The binder covered a strand face of Escherichia coli YbeD, a UPF0250 family protein. Two methionines and the C-terminal leucine formed a hydrophobic patch there, bordered by basic side chains, a serine-rich loop and the end of a helix.

Target sequence: MKTKLNELLEFPTPFTYKVMGQALPELVDQVVEVVQRHAPGDYTPTVKPSSKGNYHSVSITINATHIEQVETLYEELGKIDIVRMVL

Starting minibinder, 78 residues: QNIKDMLRNIMKHQKKPIEEKDVDEDFAKQVADNLSEIPGVSVEFKSVKDGKYFFRATSKKGIHDFEIDKNGKIRFLN

Computed backbone of the complex, before any changes:
Amino acid sequence: MKTKLNELLEFPTPFTYKVMGQALPELVDQVVEVVQRHAPGDYTPTVKPSSKGNYHSVSITINATHIEQVETLYEELGKIDIVRMVL
Amino acid sequence: QNIKDMLRNIMKHQKKPIEEKDVDEDFAKQVADNLSEIPGVSVEFKSVKDGKYFFRATSKKGIHDFEIDKNGKIRFLN
Repeated sequence: MKTKLNELLEFPTPFTYKVMGQALPELVDQVVEVVQRHAPGDYTPTVKPSSKGNYHSVSITINATHIEQVETLYEELGKIDIVRMVL
Repeated sequence: QNIKDMLRNIMKHQKKPIEEKDVDEDFAKQVADNLSEIPGVSVEFKSVKDGKYFFRATSKKGIHDFEIDKNGKIRFLN
């Protein structure tokens, strides 16, 4: 069942993922690699460390062109081994 | 705008079980900070108990306490 939010999106639209994972140097590159496969473009993601520094949150905004792209990226980002949650 | 539906939608994509080592205050606070970026919503981390994260969401429509379990499932307490 699609949510009301998915039904109200008009494409193209900016869409931001918050990708939380282990605080490892490869996290940003792995996130960008996945995003590039489904939304080619130039990205400057931002990174926030958790308060104790054990986790990083990578923020990356795509220009989403259709709902299947948005859903696929949620799924593929979650498959990254060092990623713990995608918001 | 229905905050419960927004939070359910965000959490429906969490398929990977949260490992016991990630059930801690550091991770939970970062979840709350990220969820607080929803316009008009403030999410506060409350506690970690029994392998679950407990939060409070505050908006113009009210206050909703919720939990997220180790399987990423959200449950509203009110």

All structures and outcomes here were computed, and none came from an assay.

## Variant 1

The binder edits were H13V, D22E, Q30K and N71K. His13 had hydrogen-bonded to target Glu71, Asp22 had held target Tyr55 and Arg84, and Gln30 had rested on target Met20. Predicted affinity fell sharply relative to the starting design, the first incumbent. Val13 lost the hydrogen bond, Glu22 made no lasting contact, and Lys30 lay against target Lys48. Lost polar bonds and charge repulsion may both have contributed.

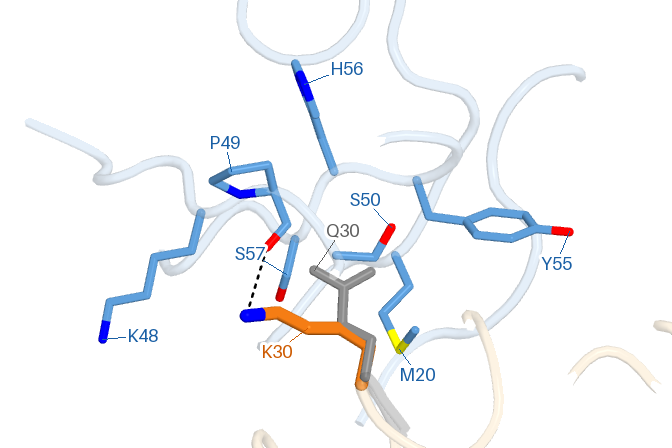
Binder edit Q30K, with the old side chain gray and the new one orange, beside target Met20, Lys48 and Ser50 in blue. Throughout, dashed lines are the polar contacts of just the one model drawn; some don't hold up in repeat predictions, and the text doesn't count them.

## Variant 2

N9Y, I18W, V31F and N34S came together. Binder Ile18 and Val31 had touched target Met85, while Asn34 had reached target Lys18, Ser57 and Leu87. Against the incumbent, modelled affinity was much lower. Ser34 kept only the Ser57 hydrogen bond, and binder Ile10 lost target Leu87, which Phe31 now touched. The added aromatic rings may have crowded the interface.

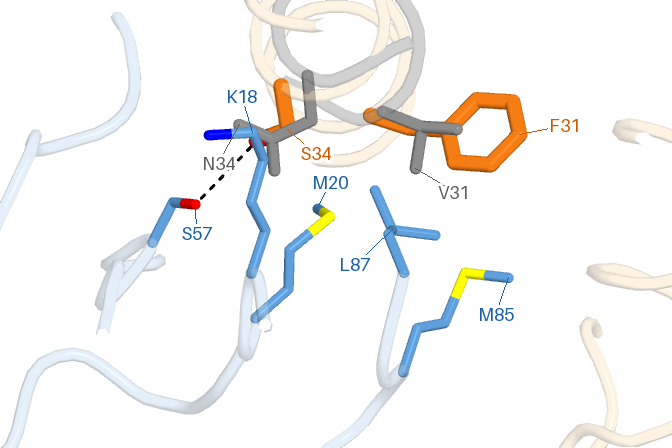
Binder edits N34S and V31F with target Lys18, Met20, Ser57, Met85 and Leu87.

## Variant 3

This variant carried K12R, D22E, Q30F and S59T. Binder Lys12 and Asp22 had formed salt bridges with target Glu71 and Arg84, respectively, and Gln30 had lain across the target's strands. Binding was expected to weaken relative to the incumbent. Arg12 kept its bridge and Phe30 packed broadly, but Glu22 again disengaged. One extra methylene may have moved the carboxylate out of position.

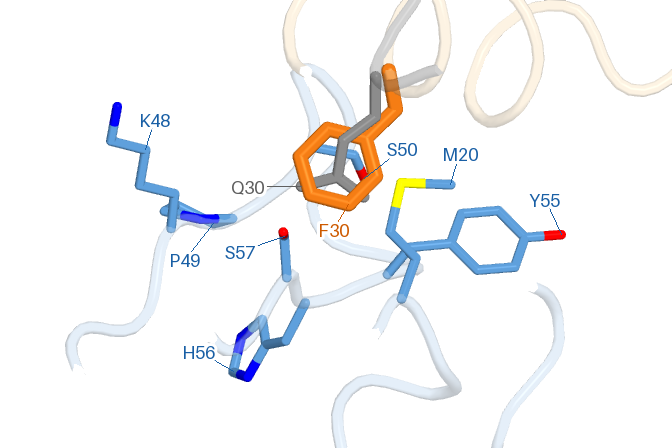
Binder edit Q30F with target Met20, Tyr55 and Ser57.

## Variant 4

M11F alone replaced a methionine in the binder's first helix that had touched target Met85. Predicted affinity stayed about level with the incumbent's. Phe11 reached both Met85 and Leu87 of the target, suggesting room for a larger hydrophobic group but little benefit from it. The edit was not kept.

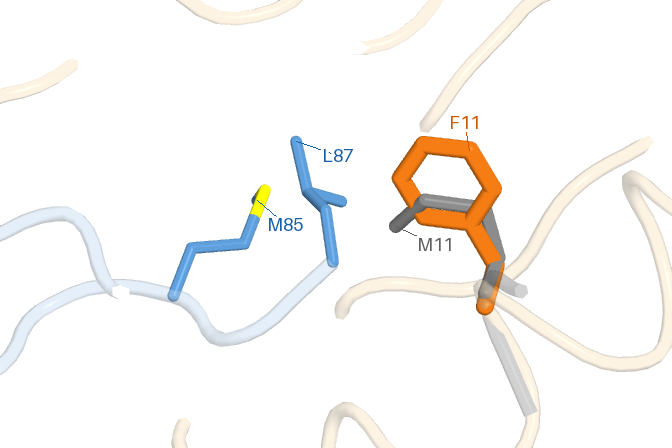
Binder edit M11F with target Met85 and Leu87.

## Variant 5

The edits were I10L, Q14W, D22W and V31M. Binder Ile10 and Val31 had covered the hydrophobic patch, while Gln14 and Asp22 had made polar bonds to target Arg84. Computed affinity was lower than the incumbent's. Met31 retained valine's partners, but Leu10 only grazed target Leu87 and neither tryptophan bonded to Arg84. Bulk apparently could not replace those directed interactions.

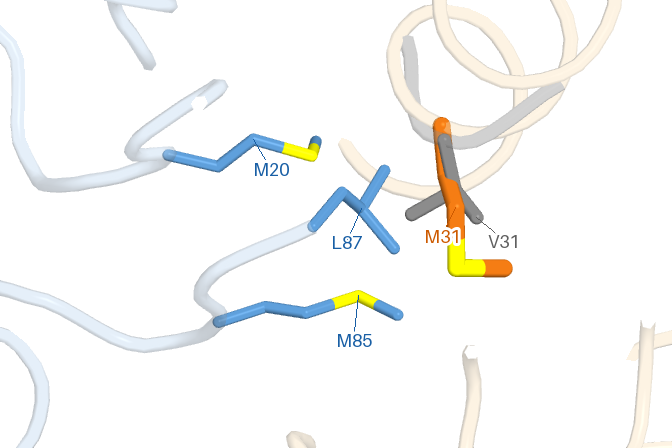
Binder edit V31M with target Met20, Met85 and Leu87.

## Variant 6

I10K, K12Y, H13Y and D26E were combined. Binder Ile10 had touched target Leu87, Lys12 and His13 had engaged target Glu71, and Asp26 had bonded to the serine-rich loop. Binding was expected to decrease from the incumbent's level. Tyr12 lost the salt bridge, and Glu26 bonded to the loop without engaging target Ser51. These changes, or the charge of Lys10 beside Leu87, may have outweighed the wider contacts of Tyr13.

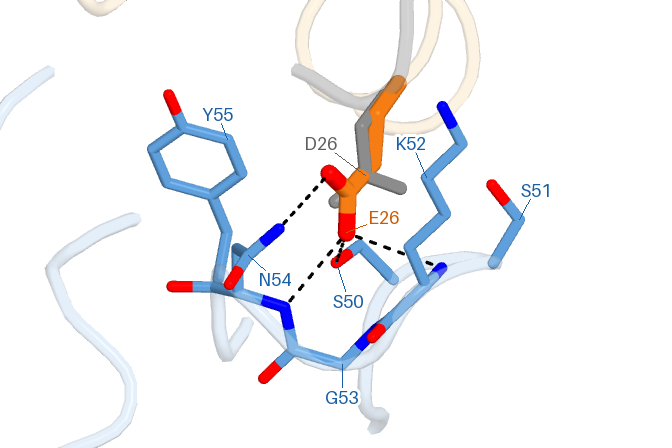
Binder edit D26E with target residues Ser50 through Tyr55.

## Variant 7

The edits were K16N, Q30I, N34Q and E37Y. Binder Lys16 had bonded to the backbone of target Gly78, Ile80 and Val83. Gln30 and Asn34 had faced the strands, and Glu37 had paired with target Lys18 and Lys48. Predicted affinity dropped far below the incumbent's. Asn16 missed Ile80, Ile30 left target Met20, and Tyr37 lost both salt bridges, plausibly a costly change on this basic surface.

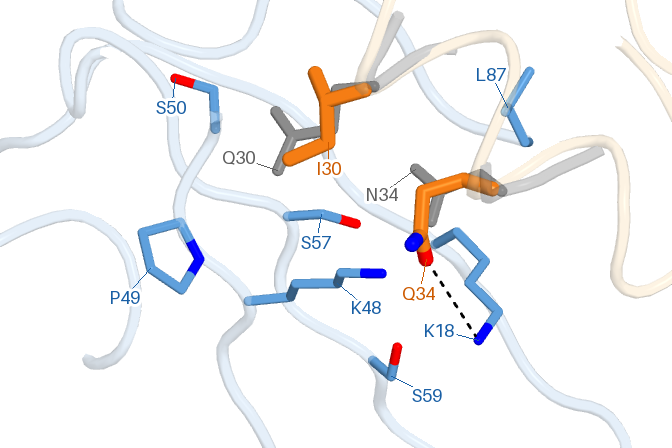
Binder edits Q30I and N34Q with target Lys18, Lys48, Ser50 and Ser57.

## Variant 8

This variant carried N2S, E19P, Q30L and G72N. Of the binder residues replaced, only Gln30 had made steady contact, with target Met20, Lys48, Ser50 and Ser57. Modelled affinity was higher, and the variant became the incumbent. Leu30 gave up the Lys48 backbone bond but added target Tyr55, and Pro19 settled against target Arg84. Leucine probably suited the nonpolar surface of Met20 and Tyr55, and proline may have stiffened its loop, though neither effect was isolated.

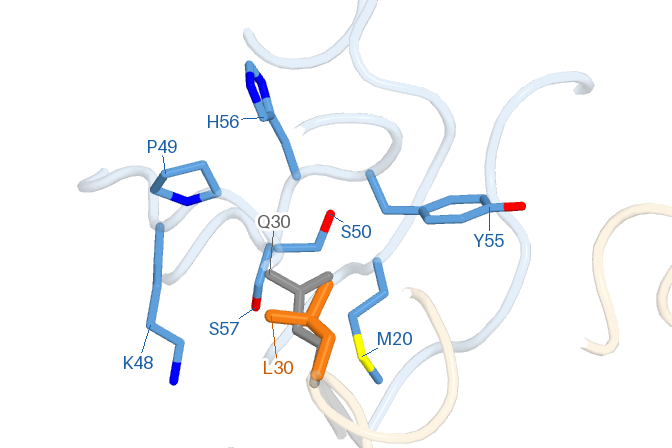
Binder edit Q30L with target Met20, Ser50, Tyr55 and Ser57.

## Variant 9

H13M, Q14E, D26S and F27L came together. Binder His13, Gln14 and Asp26 had all made hydrogen bonds, and Phe27 had spanned target Met20, Tyr55, Arg84 and Met85. Binding was expected to be far weaker than the incumbent's. The binder shifted, Leu27 kept only Met20 and Tyr55, Ser26 lost the bonds to the loop backbone, and Glu14 left target Val86. Shrinking two central side chains likely loosened the fit.

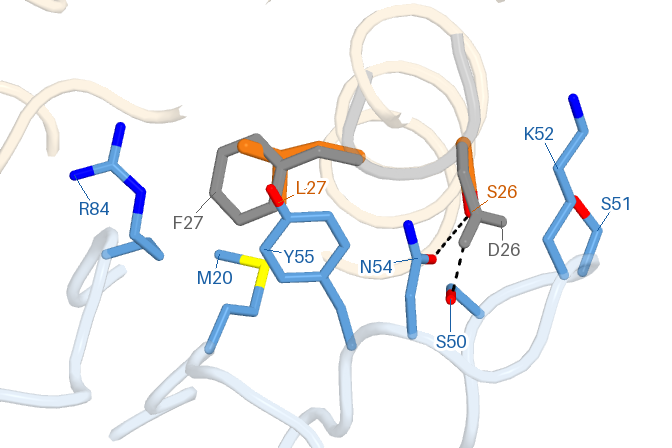
Binder edits D26S and F27L with target Met20, Ser50, Asn54, Tyr55 and Arg84.

## Variant 10

The edits were I10M, M11N, K16Y and L30E. Binder Ile10, Leu30 and, faintly, Met11 had met the hydrophobic patch, while Lys16 had held the target's helix end. Predicted affinity decreased relative to the incumbent. In a shifted pose, Glu30 paired with target Lys48, but Asn11 and Tyr16 had no stable partners. The new salt bridge apparently did not offset the lost backbone bonds.

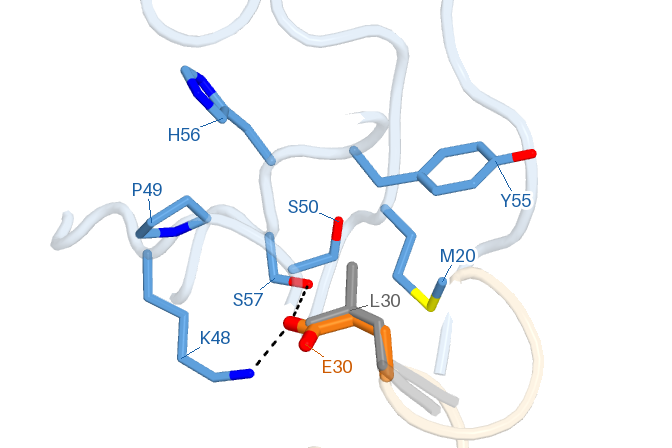
Binder edit L30E with target Met20, Lys48 and Ser57.

## Variant 11

N9D, Q14N, A28G and D33E were combined. Binder Asn9 had bonded to target Asn6 and Gln14 to the backbone of target Val86. Asp33 had only brushed target Lys48, and Ala28 had no partner. Computed affinity was higher than the incumbent's, and all four edits were carried forward. Asp9 bonded to the backbone of target Lys4, Asn14 preserved glutamine's contacts, and Glu33 formed a salt bridge with Lys48. Glutamate's longer reach was one plausible contributor.

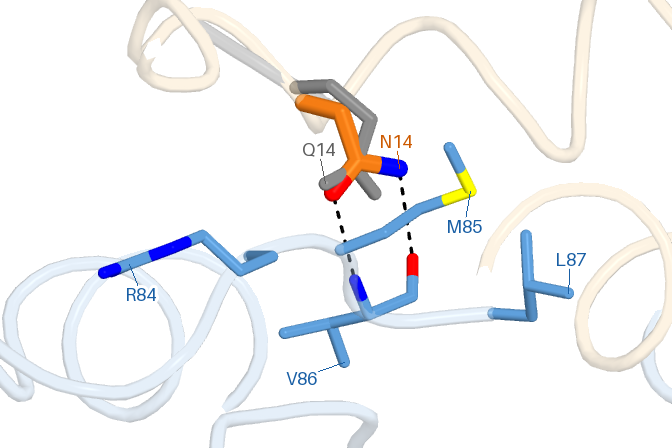
Binder edit Q14N with target Arg84, Met85, Val86 and Leu87.

## Variant 12

The edits were H13W, P19Q, F27G and N72E. Binder His13 had touched target Tyr74, while Pro19, Phe27 and Asn72 had all contacted target Arg84. Binding was expected to fall steeply from the incumbent's level. Trp13 gained neighbours, but Gln19 disengaged, Glu72 lost a backbone bond, and Gly27 scarcely reached the target. Removing the central ring probably left the hydrophobic patch poorly covered.

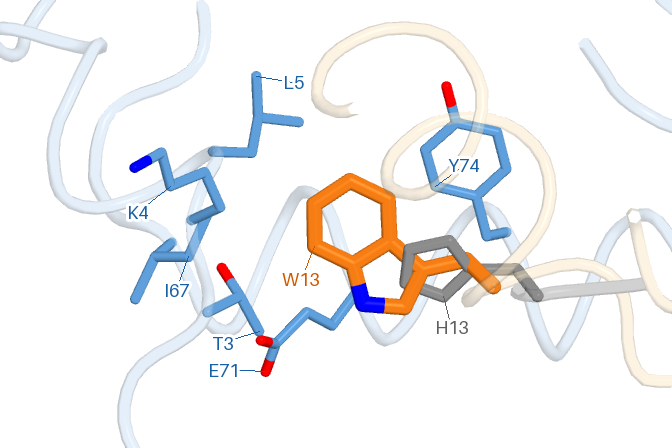
Binder edit H13W with target Leu5, Ile67, Glu71 and Tyr74.

## Variant 13

K21Y alone replaced a binder loop lysine that had sat near the like charge of target Arg84. Predicted affinity declined relative to the incumbent. Tyr21 lay against Arg84, but binder Lys16 lost its backbone bonds to target Gly78, Ile80 and Val83. Any relief of repulsion seemed to be outweighed by disturbance elsewhere in the loop.

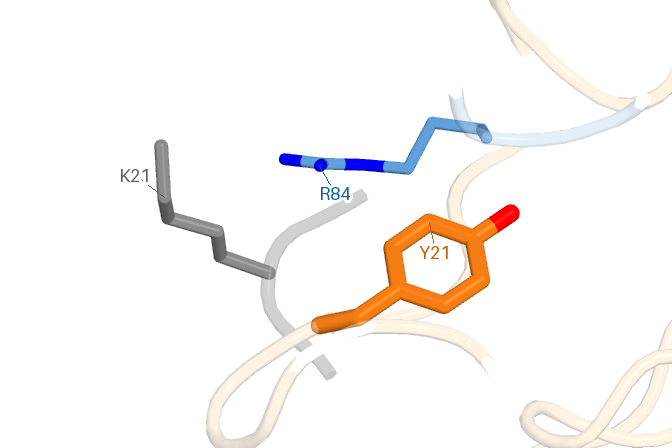
Binder edit K21Y beside target Arg84, with the old binder laid onto the new pose.

## Variant 14

This variant carried D9S, N14Q, K16I and K21W. Binder Asp9, Asn14 and Lys16 had each bonded to the target backbone, and Lys21 had neighboured target Arg84. Against the incumbent, modelled affinity was lower. Gln14 kept its bond and Trp21 leaned on Arg84, but the binder moved, Ile16 lost contact, and binder Asp22 released target Tyr55. Isoleucine's inability to donate side-chain hydrogen bonds may explain part of the decline.

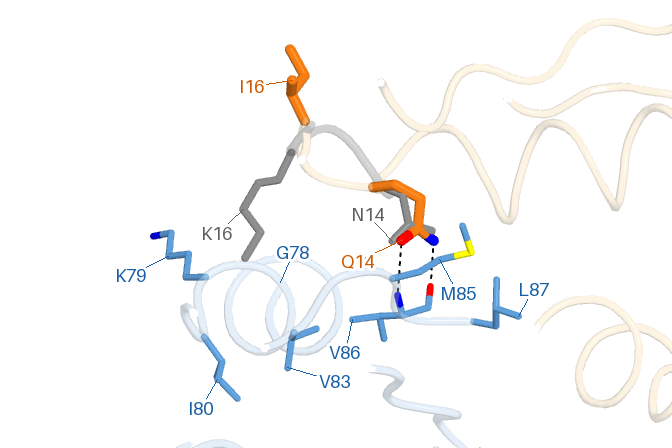
Binder edits N14Q and K16I with target Gly78, Ile80, Val83 and Val86.

## Variant 15

Q1V changed the binder's first residue, which had grazed target Thr3 and Leu5. Binding was expected to increase slightly, and the variant became the incumbent. Val1 only skimmed target Leu8, while binder Asp9 gained contact with Leu5. These marginal contacts did not clearly explain the gain.

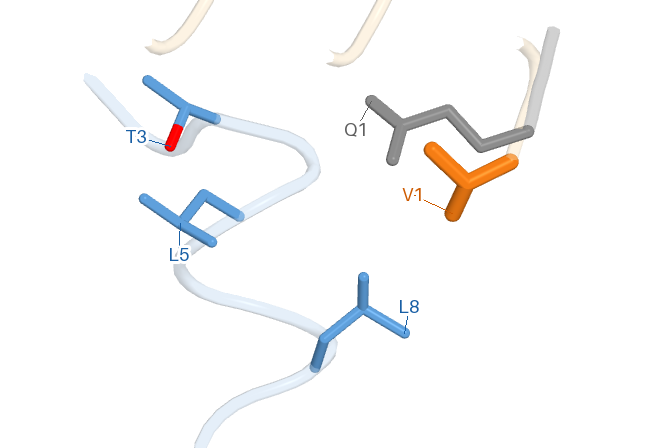
Binder edit Q1V with target Thr3, Leu5 and Leu8.

## Variant 16

The edits were K12V, N14S, N34S and L35W. Binder Lys12 had brushed target Glu71, Asn14 and Leu35 had met the target's last strand, and Asn34 had engaged target Lys18, Lys48 and Ser57. Predicted affinity fell far below the incumbent's. Ser14 kept its backbone bond and Trp35 still touched target Leu87, but Ser34 again held only Ser57. Serine's short reach, perhaps with crowding from tryptophan, was a likely cause.

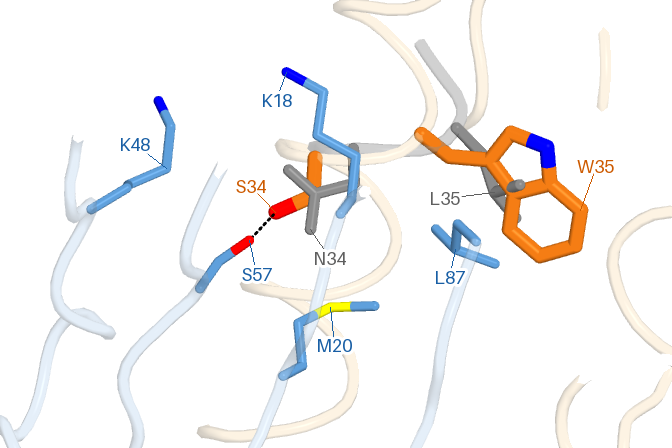
Binder edits N34S and L35W with target Lys18, Lys48, Ser57 and Leu87.

## Variant 17

H13V alone replaced the binder histidine lying against target Glu71 and Tyr74. Computed affinity was lower than the incumbent's. Val13 kept Tyr74 and touched target Met1 but lost Glu71, and binder Ile18 and Asn72 let go of target Arg84. A polar ring probably suited this acidic and aromatic site better than a short aliphatic group.

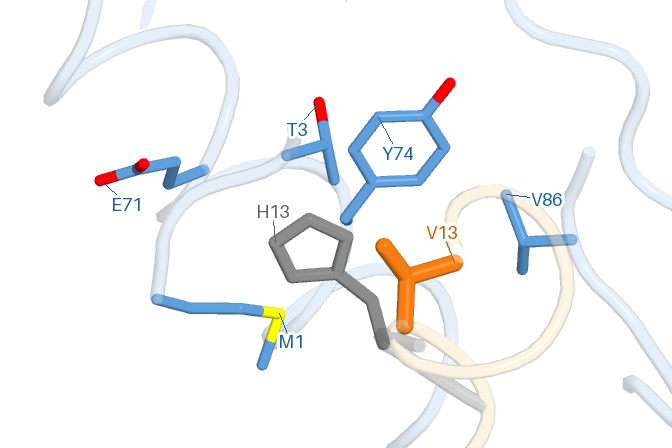
Binder edit H13V with target Met1, Glu71 and Tyr74.

## Final design

Variant 15 was the best overall, with predicted binding far stronger than the start's. It carried Q1V, N2S, N9D, Q14N, E19P, A28G, Q30L, D33E and G72N, and its interface was modelled with confidence.

Final sequence: VSIKDMLRDIMKHNKKPIPEKDVDEDFGKLVAENLSEIPGVSVEFKSVKDGKYFFRATSKKGIHDFEIDKNNKIRFLN

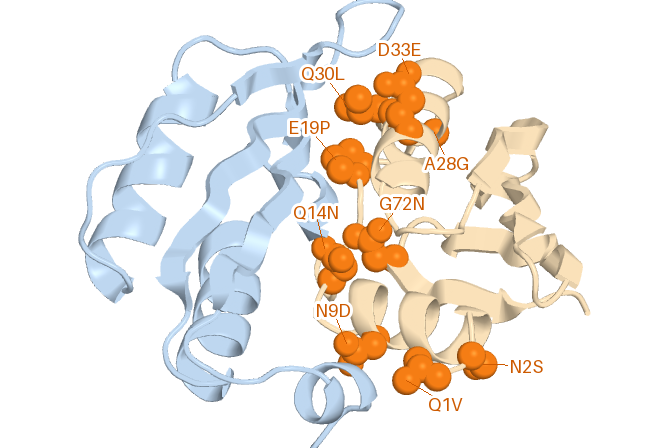
The final complex, with the target pale blue, the binder pale orange and side chains that differ from the start as orange spheres.

## What the predictions favored

The predictions favored a hydrophobic centre on the binder's second helix, with aromatic Phe27 and aliphatic Leu30, Val31 and Leu35 covering target Met20, Tyr55, Met85 and Leu87. Around it they favored polar side chains of matching length. Short acids at binder positions 22 and 26 served target Arg84 and the serine-rich loop, while Glu33, Asn34 and Glu37 engaged target Lys18 and Lys48. In the binder's loop, the preferred residues were histidine at 13, an amide at 14 and a lysine at 16 able to bond to the target's helix end.

Designs were predicted to bind less well when they shrank binder Phe27, replaced Asp22, Asp26, Asn34 or Lys16, or placed a charge at position 30, although those edits always came with others. Single edits argued directly against valine at 13 and tyrosine at 21. No variant that introduced an aromatic residue improved predicted binding, so the results favored preserving the polar bonds over adding bulk.